Student: The target is a response regulatory domain-containing protein from Tengunoibacter tsumagoiensis.

Target sequence: MDQAQKAVIIKPWNSVHAIIELQLRLELFSVKSYEDHLIALSELPQLVMKPDLIVIDLTVKNLPSIVAGIQSCCPNVRLIVLVDEKETKLAEDIRRLHNTHVLFKPFTVKTLLDLVRGDIYVEPTETN

Starting nanobody, numbered sequentially along the chain: EVQLVESGGGLVQPGGSLRLSCAASGRTSSTGNMGWYRQAPGKGRELVAGIYLASGITGYADSVKGRFTISRDNAKNTLYLQMNSLRPEDTAVYYCAFTPALYVEFSEGVFDYWGQGTLVTVSS

A model of the two together, with the target as the first chain:
């Protein structure tokens, strides 16, 4: 039947959220967006079909705990966490988590799509 | 090479409207980003509005949402900023910016080309 990949975006609404959603839909993802991470956390465990990908952009101190909690309810999900370029310690903490990738702001559409497509270990020509 | 020239600035009363224009010349891209920035005296430059040229998606600073509208005319290669319900705190030099790169954010550091600016003064 339909085997479209499922993506979730957890990020306050703005133009960056909108462009990410557009790019994921162009990659043929079915996209569900949450502006409020507390709503996302309450709903994710109850989804019939778990997402294949989650993109997270949150400015909260407990972000590593939130990411770990998402992995607990969605153990096979690939996580892309958007992090301000100066938050190097936060990025280190997040990278230690399973199947979790950090993308420093600012980034290009190409870099985002390379991570989405699973090219994290191959050609890092545009990951800078 | 790209050159950007802003126009349309001036003196306006609070509550008034102005439309800024940014004429782009040279080799511009149908992809990439453009934006409007402003700088008040003694302050840093801040984003006002941005647009992704390929998709047409726009973004706004919270301080201008609902009052300002960014748009473009591809035929004239011109970017616009319609400013309504102007307030004294909107007083600033307004700059147009462009990058051919497909950055997701409108961070000041990602823009390669800048105009010289046009002054907007909102005062009674």

Tutor: All structures and binding effects here are computed predictions that would take experiments to confirm.

Student: The binder's Val110, in CDR3, rests against target Pro106. Could you tell me whether V110I tends to improve or spoil binding?

Tutor: It tends to improve predicted binding, and this mutant becomes the parent sequence. Ile110 still touches Pro106, and binder Val104 gains a contact with target Ile20. The extra carbon may make for a snugger fit.

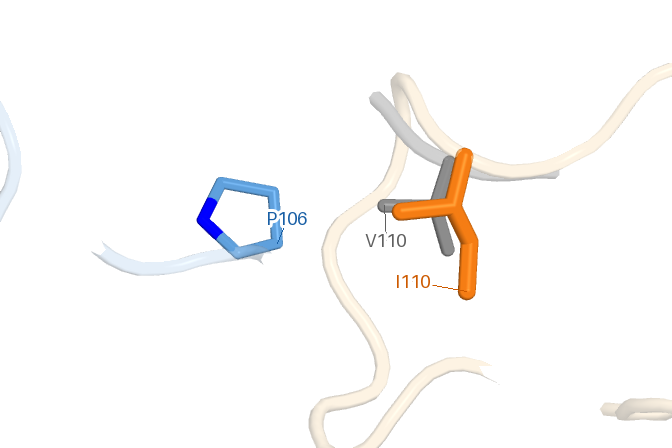
V110I beside target Pro106, with the old side chain in gray, the new one in orange and the target in blue. Here and below, any dashes link polar atoms that lie close in one sampled model; a bond that most other predictions lack is treated as absent in the text.

Student: Binder Tyr103, in CDR3, lies against target Phe107 and Thr108. Does Y103H make it bind better?

Tutor: Yes, predicted binding goes up, so Y103H is kept. His103 touches the same two residues. A smaller, polar ring may suit this spot, though the contacts alone don't explain the gain.

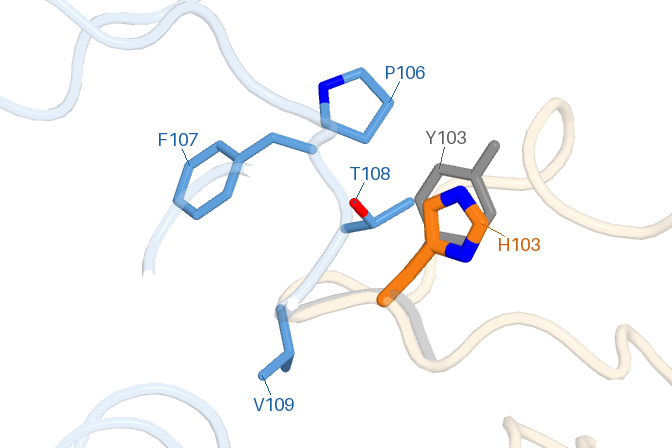
Y103H with target Pro106, Phe107, Thr108 and Val109.

Student: Binder Gly109, in CDR3, has no steady contact with the target. What does G109R do to the strength of the complex?

Tutor: It strengthens the modelled complex and joins the parent sequence. Arg109 forms a salt bridge with target Glu85 and leans on target Pro106. Its long, positive side chain probably helps by reaching a negative charge that glycine cannot.

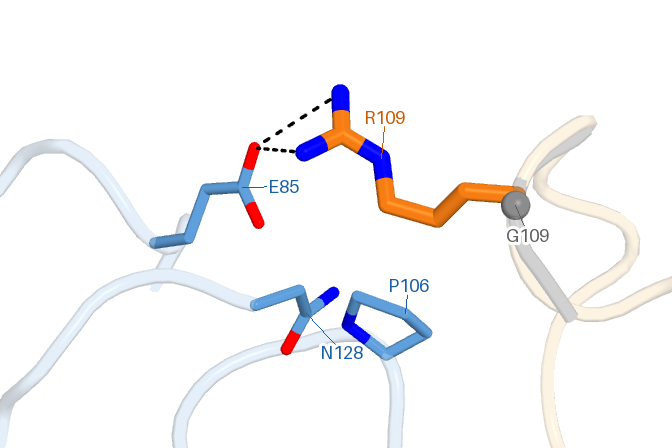
G109R with target Glu85, Pro106 and Asn128.

Student: Binder Ser55, in CDR2, grazes target Ile19 and Leu22. Binder Glu105, in CDR3, touches target Val16 and Lys105, forming a salt bridge with that lysine while near the target's like-charged Asp57. Should I prioritize S55D/E105I?

Tutor: No, predicted binding falls sharply, and the parent sequence stays. The mutant cannot be placed reliably on the target. Losing the salt bridge could be responsible, as could putting a charge beside hydrophobic residues, but the two effects can't be separated.

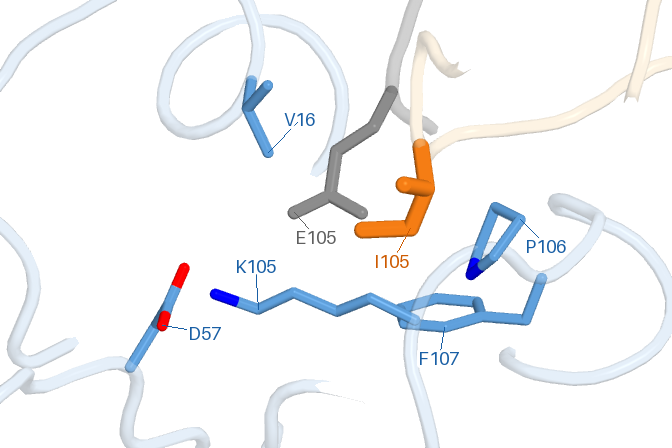
E105I laid onto the parent sequence's pose, with target Val16, Asp57, Lys105, Pro106 and Phe107.

Student: Binder Tyr52, in CDR2, sits against target Ser15 and Ile19. Does Y52F tend to improve or spoil binding?

Tutor: It tends to spoil it in the predictions, so tyrosine stays. Phe52 keeps both contacts, but CDR3 shifts: binder Val104 trades target Ile20 for Ile19, and binder Glu105 leaves target Val16 and Asp57 for Pro106. The hydroxyl may help seat the binder, although no hydrogen bond from it to the target is evident.

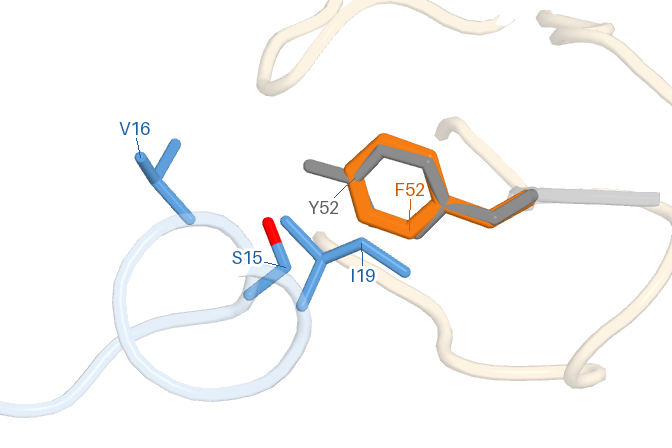
Y52F with target Ser15, Val16 and Ile19.

Student: Binder Leu102, in CDR3, touches target Val109 and shares a backbone hydrogen bond with it, while binder His103 meets target Phe107 and Thr108. Does L102V/H103T bind better?

Tutor: No, it is predicted to bind far worse, and neither substitution is kept. No dependable bound arrangement emerges. Two shorter side chains that branch next to the backbone may disturb this stretch of loop, but neither can be blamed individually.

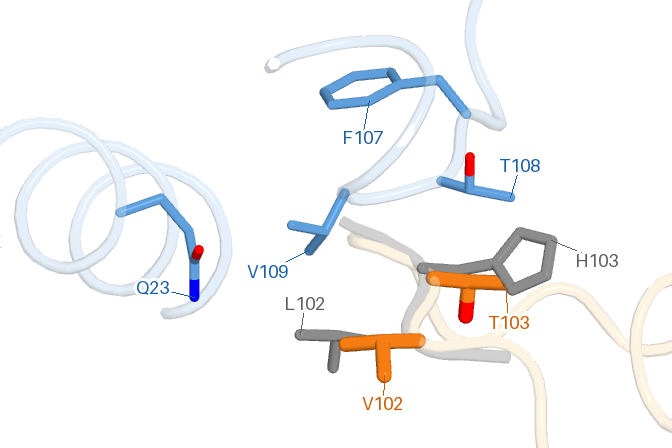
L102V/H103T with target Gln23, Phe107, Thr108 and Val109.

Student: Back to binder Tyr52, against target Ser15 and Ile19. What does Y52P do to the strength of the complex?

Tutor: It greatly weakens the predicted complex and is dropped. The binder's placement becomes uncertain. Proline removes the aromatic ring and constrains the backbone, so it may cost both the packing and the shape of CDR2.

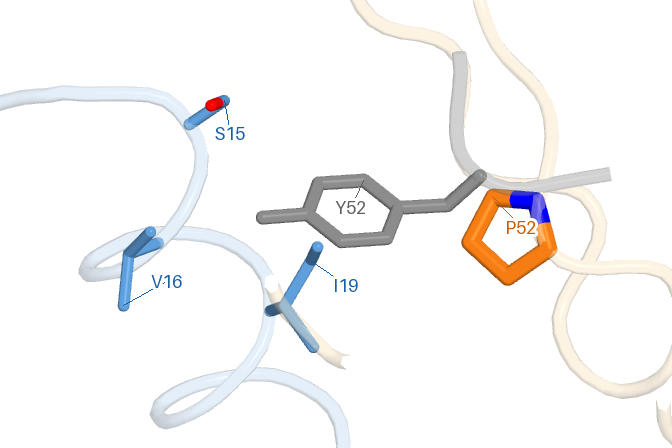
Y52P with target Ser15, Val16 and Ile19.

Student: Binder Ile110 contacts target Pro106. Should I prioritize I110L when choosing which binders to make?

Tutor: No, expected binding falls steeply, so keep isoleucine. The mutant has no trustworthy pose, even though leucine is the same size. Isoleucine and valine both branch at the beta carbon and leucine branches farther out, which suggests that shape matters here.

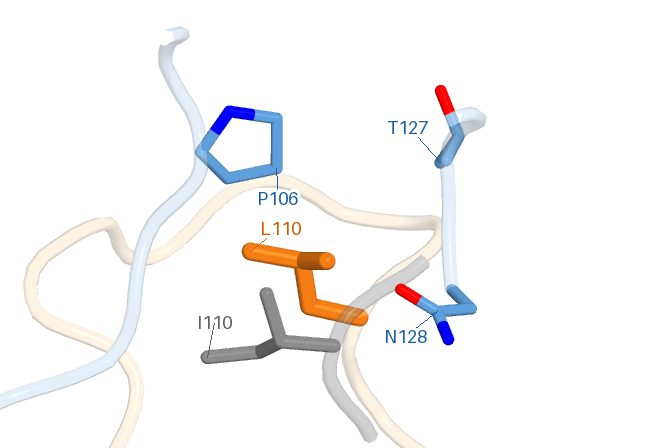
I110L with target Pro106, Thr127 and Asn128.

Student: Binder Leu102 meets target Val109 through both packing and a backbone hydrogen bond. Does L102D make it bind better?

Tutor: No, computed binding is far worse, and leucine stays. Asp102 retains both interactions, but binder His103 loses target Phe107. Binder Glu105 also loses its salt bridge to target Lys105 and moves away from Asp57. A charge beside hydrophobic Val109 plausibly unsettles the neighbouring loop residues.

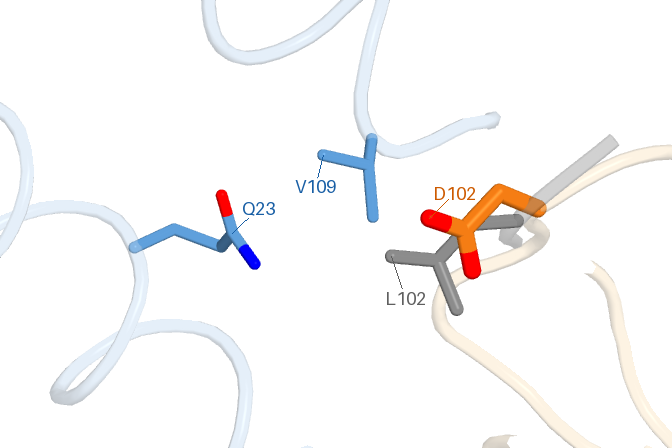
L102D with target Gln23 and Val109.

Student: Binder Ser55 only brushes target Ile19 and Leu22. What does S55P do to the strength of the complex?

Tutor: Nothing notable is predicted, so the parent sequence keeps serine. Pro55 makes fuller contact with both residues, but extra packing here apparently brings no net benefit.

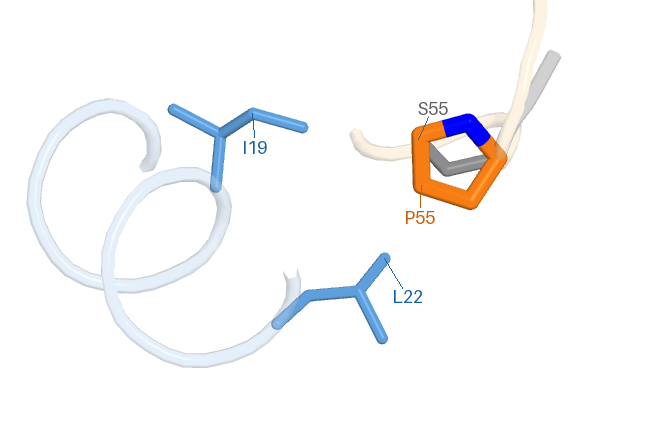
S55P with target Ile19 and Leu22.

Student: Take binder Leu102 again, with its packing and backbone hydrogen bond to target Val109. Should I prioritize L102I?

Tutor: No, set it aside, because predicted binding falls a long way. Ile102 preserves both interactions, yet binder His103 again loses target Phe107. Since isoleucine and aspartate both fare badly, hydrophobicity alone seems insufficient. Leucine's particular shape may let its neighbour sit properly.

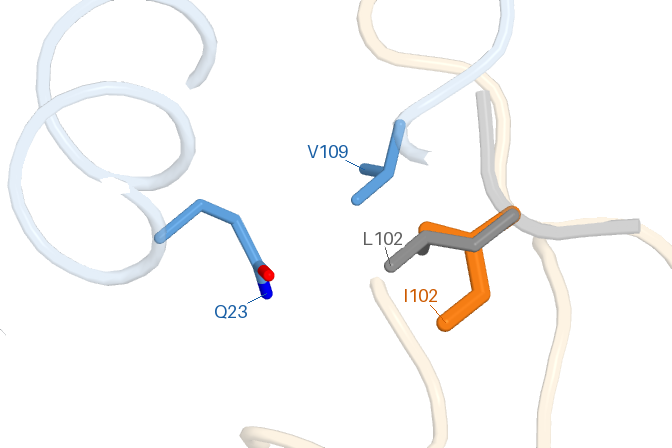
L102I with target Gln23 and Val109.

Student: Binder Thr58, in CDR2, grazes target Ser15, and binder Ser107, in CDR3, touches target Pro106. Would T58I/S107Y tend to improve or spoil binding?

Tutor: It tends to improve modelled binding, and both substitutions enter the parent sequence. Tyr107 hydrogen-bonds to target Asp84 and lies against target Lys105 and Pro106, while Ile58 still only grazes Ser15. The new contacts make tyrosine a plausible contributor, but neither substitution appears alone, so the credit belongs to the pair.

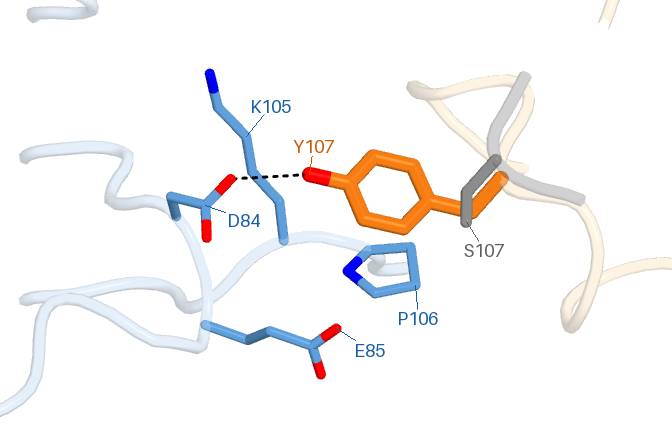
S107Y with target Asp84, Glu85, Lys105 and Pro106.

Student: Binder His103 rests on target Phe107 and Thr108. Does H103F make it bind better?

Tutor: No, it is predicted to bind worse, so histidine stays. Phe103 keeps those contacts and even adds target Pro106. With both tyrosine and phenylalanine trailing histidine, a compact ring containing nitrogen may matter more than added contact.

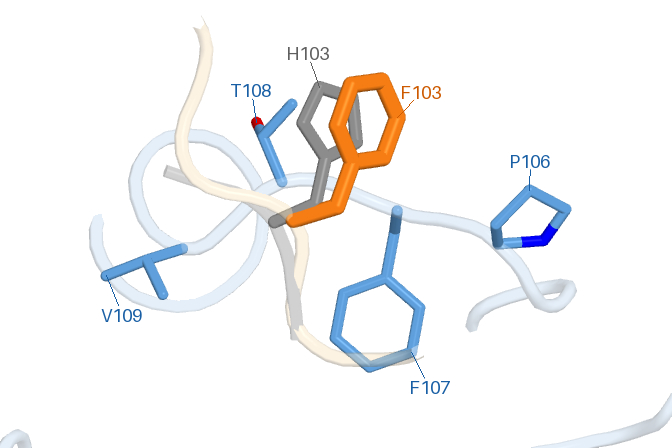
H103F with target Pro106, Phe107, Thr108 and Val109.

Student: Binder Tyr52 touches target Ser15 and Ile19, while binder Arg109 pairs with target Glu85 and contacts Pro106. What does Y52F/R109Y do to the strength of the complex?

Tutor: It weakens the computed complex severely, and the parent sequence is unchanged. There is no reliable pose to inspect. Y52F is unfavorable alone in an earlier parent sequence, and losing the salt bridge probably adds to the cost, though the share due to R109Y is unknown.

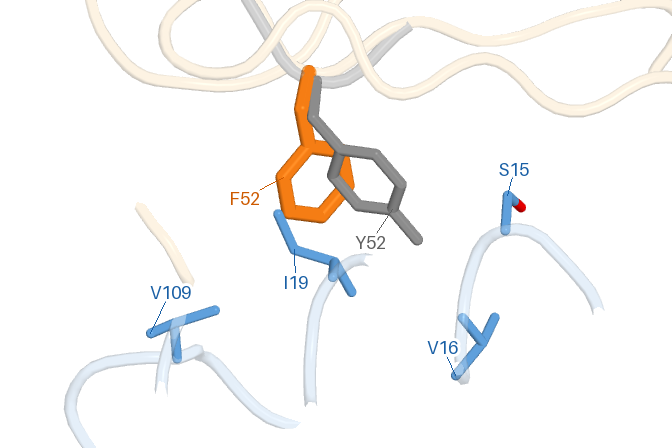
Y52F laid onto the parent sequence's pose, with target Ser15, Val16, Ile19 and Val109.

Student: Binder Ile58 makes only glancing contact with target Ser15. Should I prioritize I58H?

Tutor: There is no particular reason to, as predicted binding is about the same and isoleucine stays. His58 also just skims Ser15. Such different side chains faring alike suggests that this position contributes little directly.

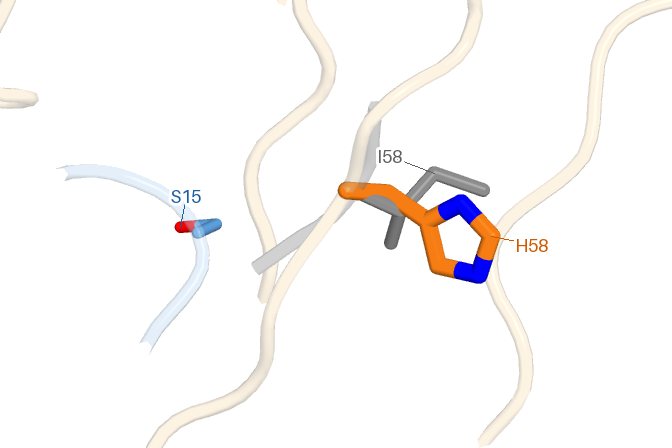
I58H with target Ser15.

Student: Which design comes out best overall?

Tutor: The one carrying T58I/Y103H/S107Y/G109R/V110I. It is predicted to bind far better than the starting nanobody, and its interface is modelled with confidence.

Its sequence: EVQLVESGGGLVQPGGSLRLSCAASGRTSSTGNMGWYRQAPGKGRELVAGIYLASGIIGYADSVKGRFTISRDNAKNTLYLQMNSLRPEDTAVYYCAFTPALHVEFYERIFDYWGQGTLVTVSS

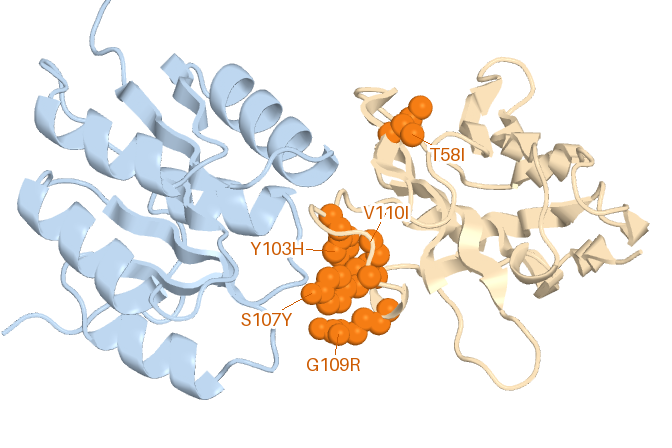
The whole final complex, with the target in pale blue, the binder in pale orange and the side chains that differ from the start as orange spheres.

Student: So what does this target want from a binder?

Tutor: The predictions favor a CDR3 that follows the target from Lys105 to Val109. Binder Leu102 and Val104 make backbone hydrogen bonds to target Val109 and Phe107, respectively, and add hydrophobic packing. Shape appears to count: the binder does best with leucine at 102, histidine's small ring at 103 and beta-branched isoleucine at 110.

Around that core, they favor polar partners for the target's charges: binder Arg109 for Glu85 and, on the weaker evidence of paired substitutions, binder Tyr107 for Asp84 and binder Glu105 for Lys105. In CDR2, Tyr52 and Ile57 cover the target helix at Ser15 and Ile19, while binder positions 55 and 58 tolerate some change.

The predictions argue against aspartate or isoleucine at binder position 102, larger rings at 103, leucine at 110, and phenylalanine or proline at 52. Both double mutants that remove a salt bridge also fare very badly, so the safer choice is to keep the binder's Glu105 and Arg109.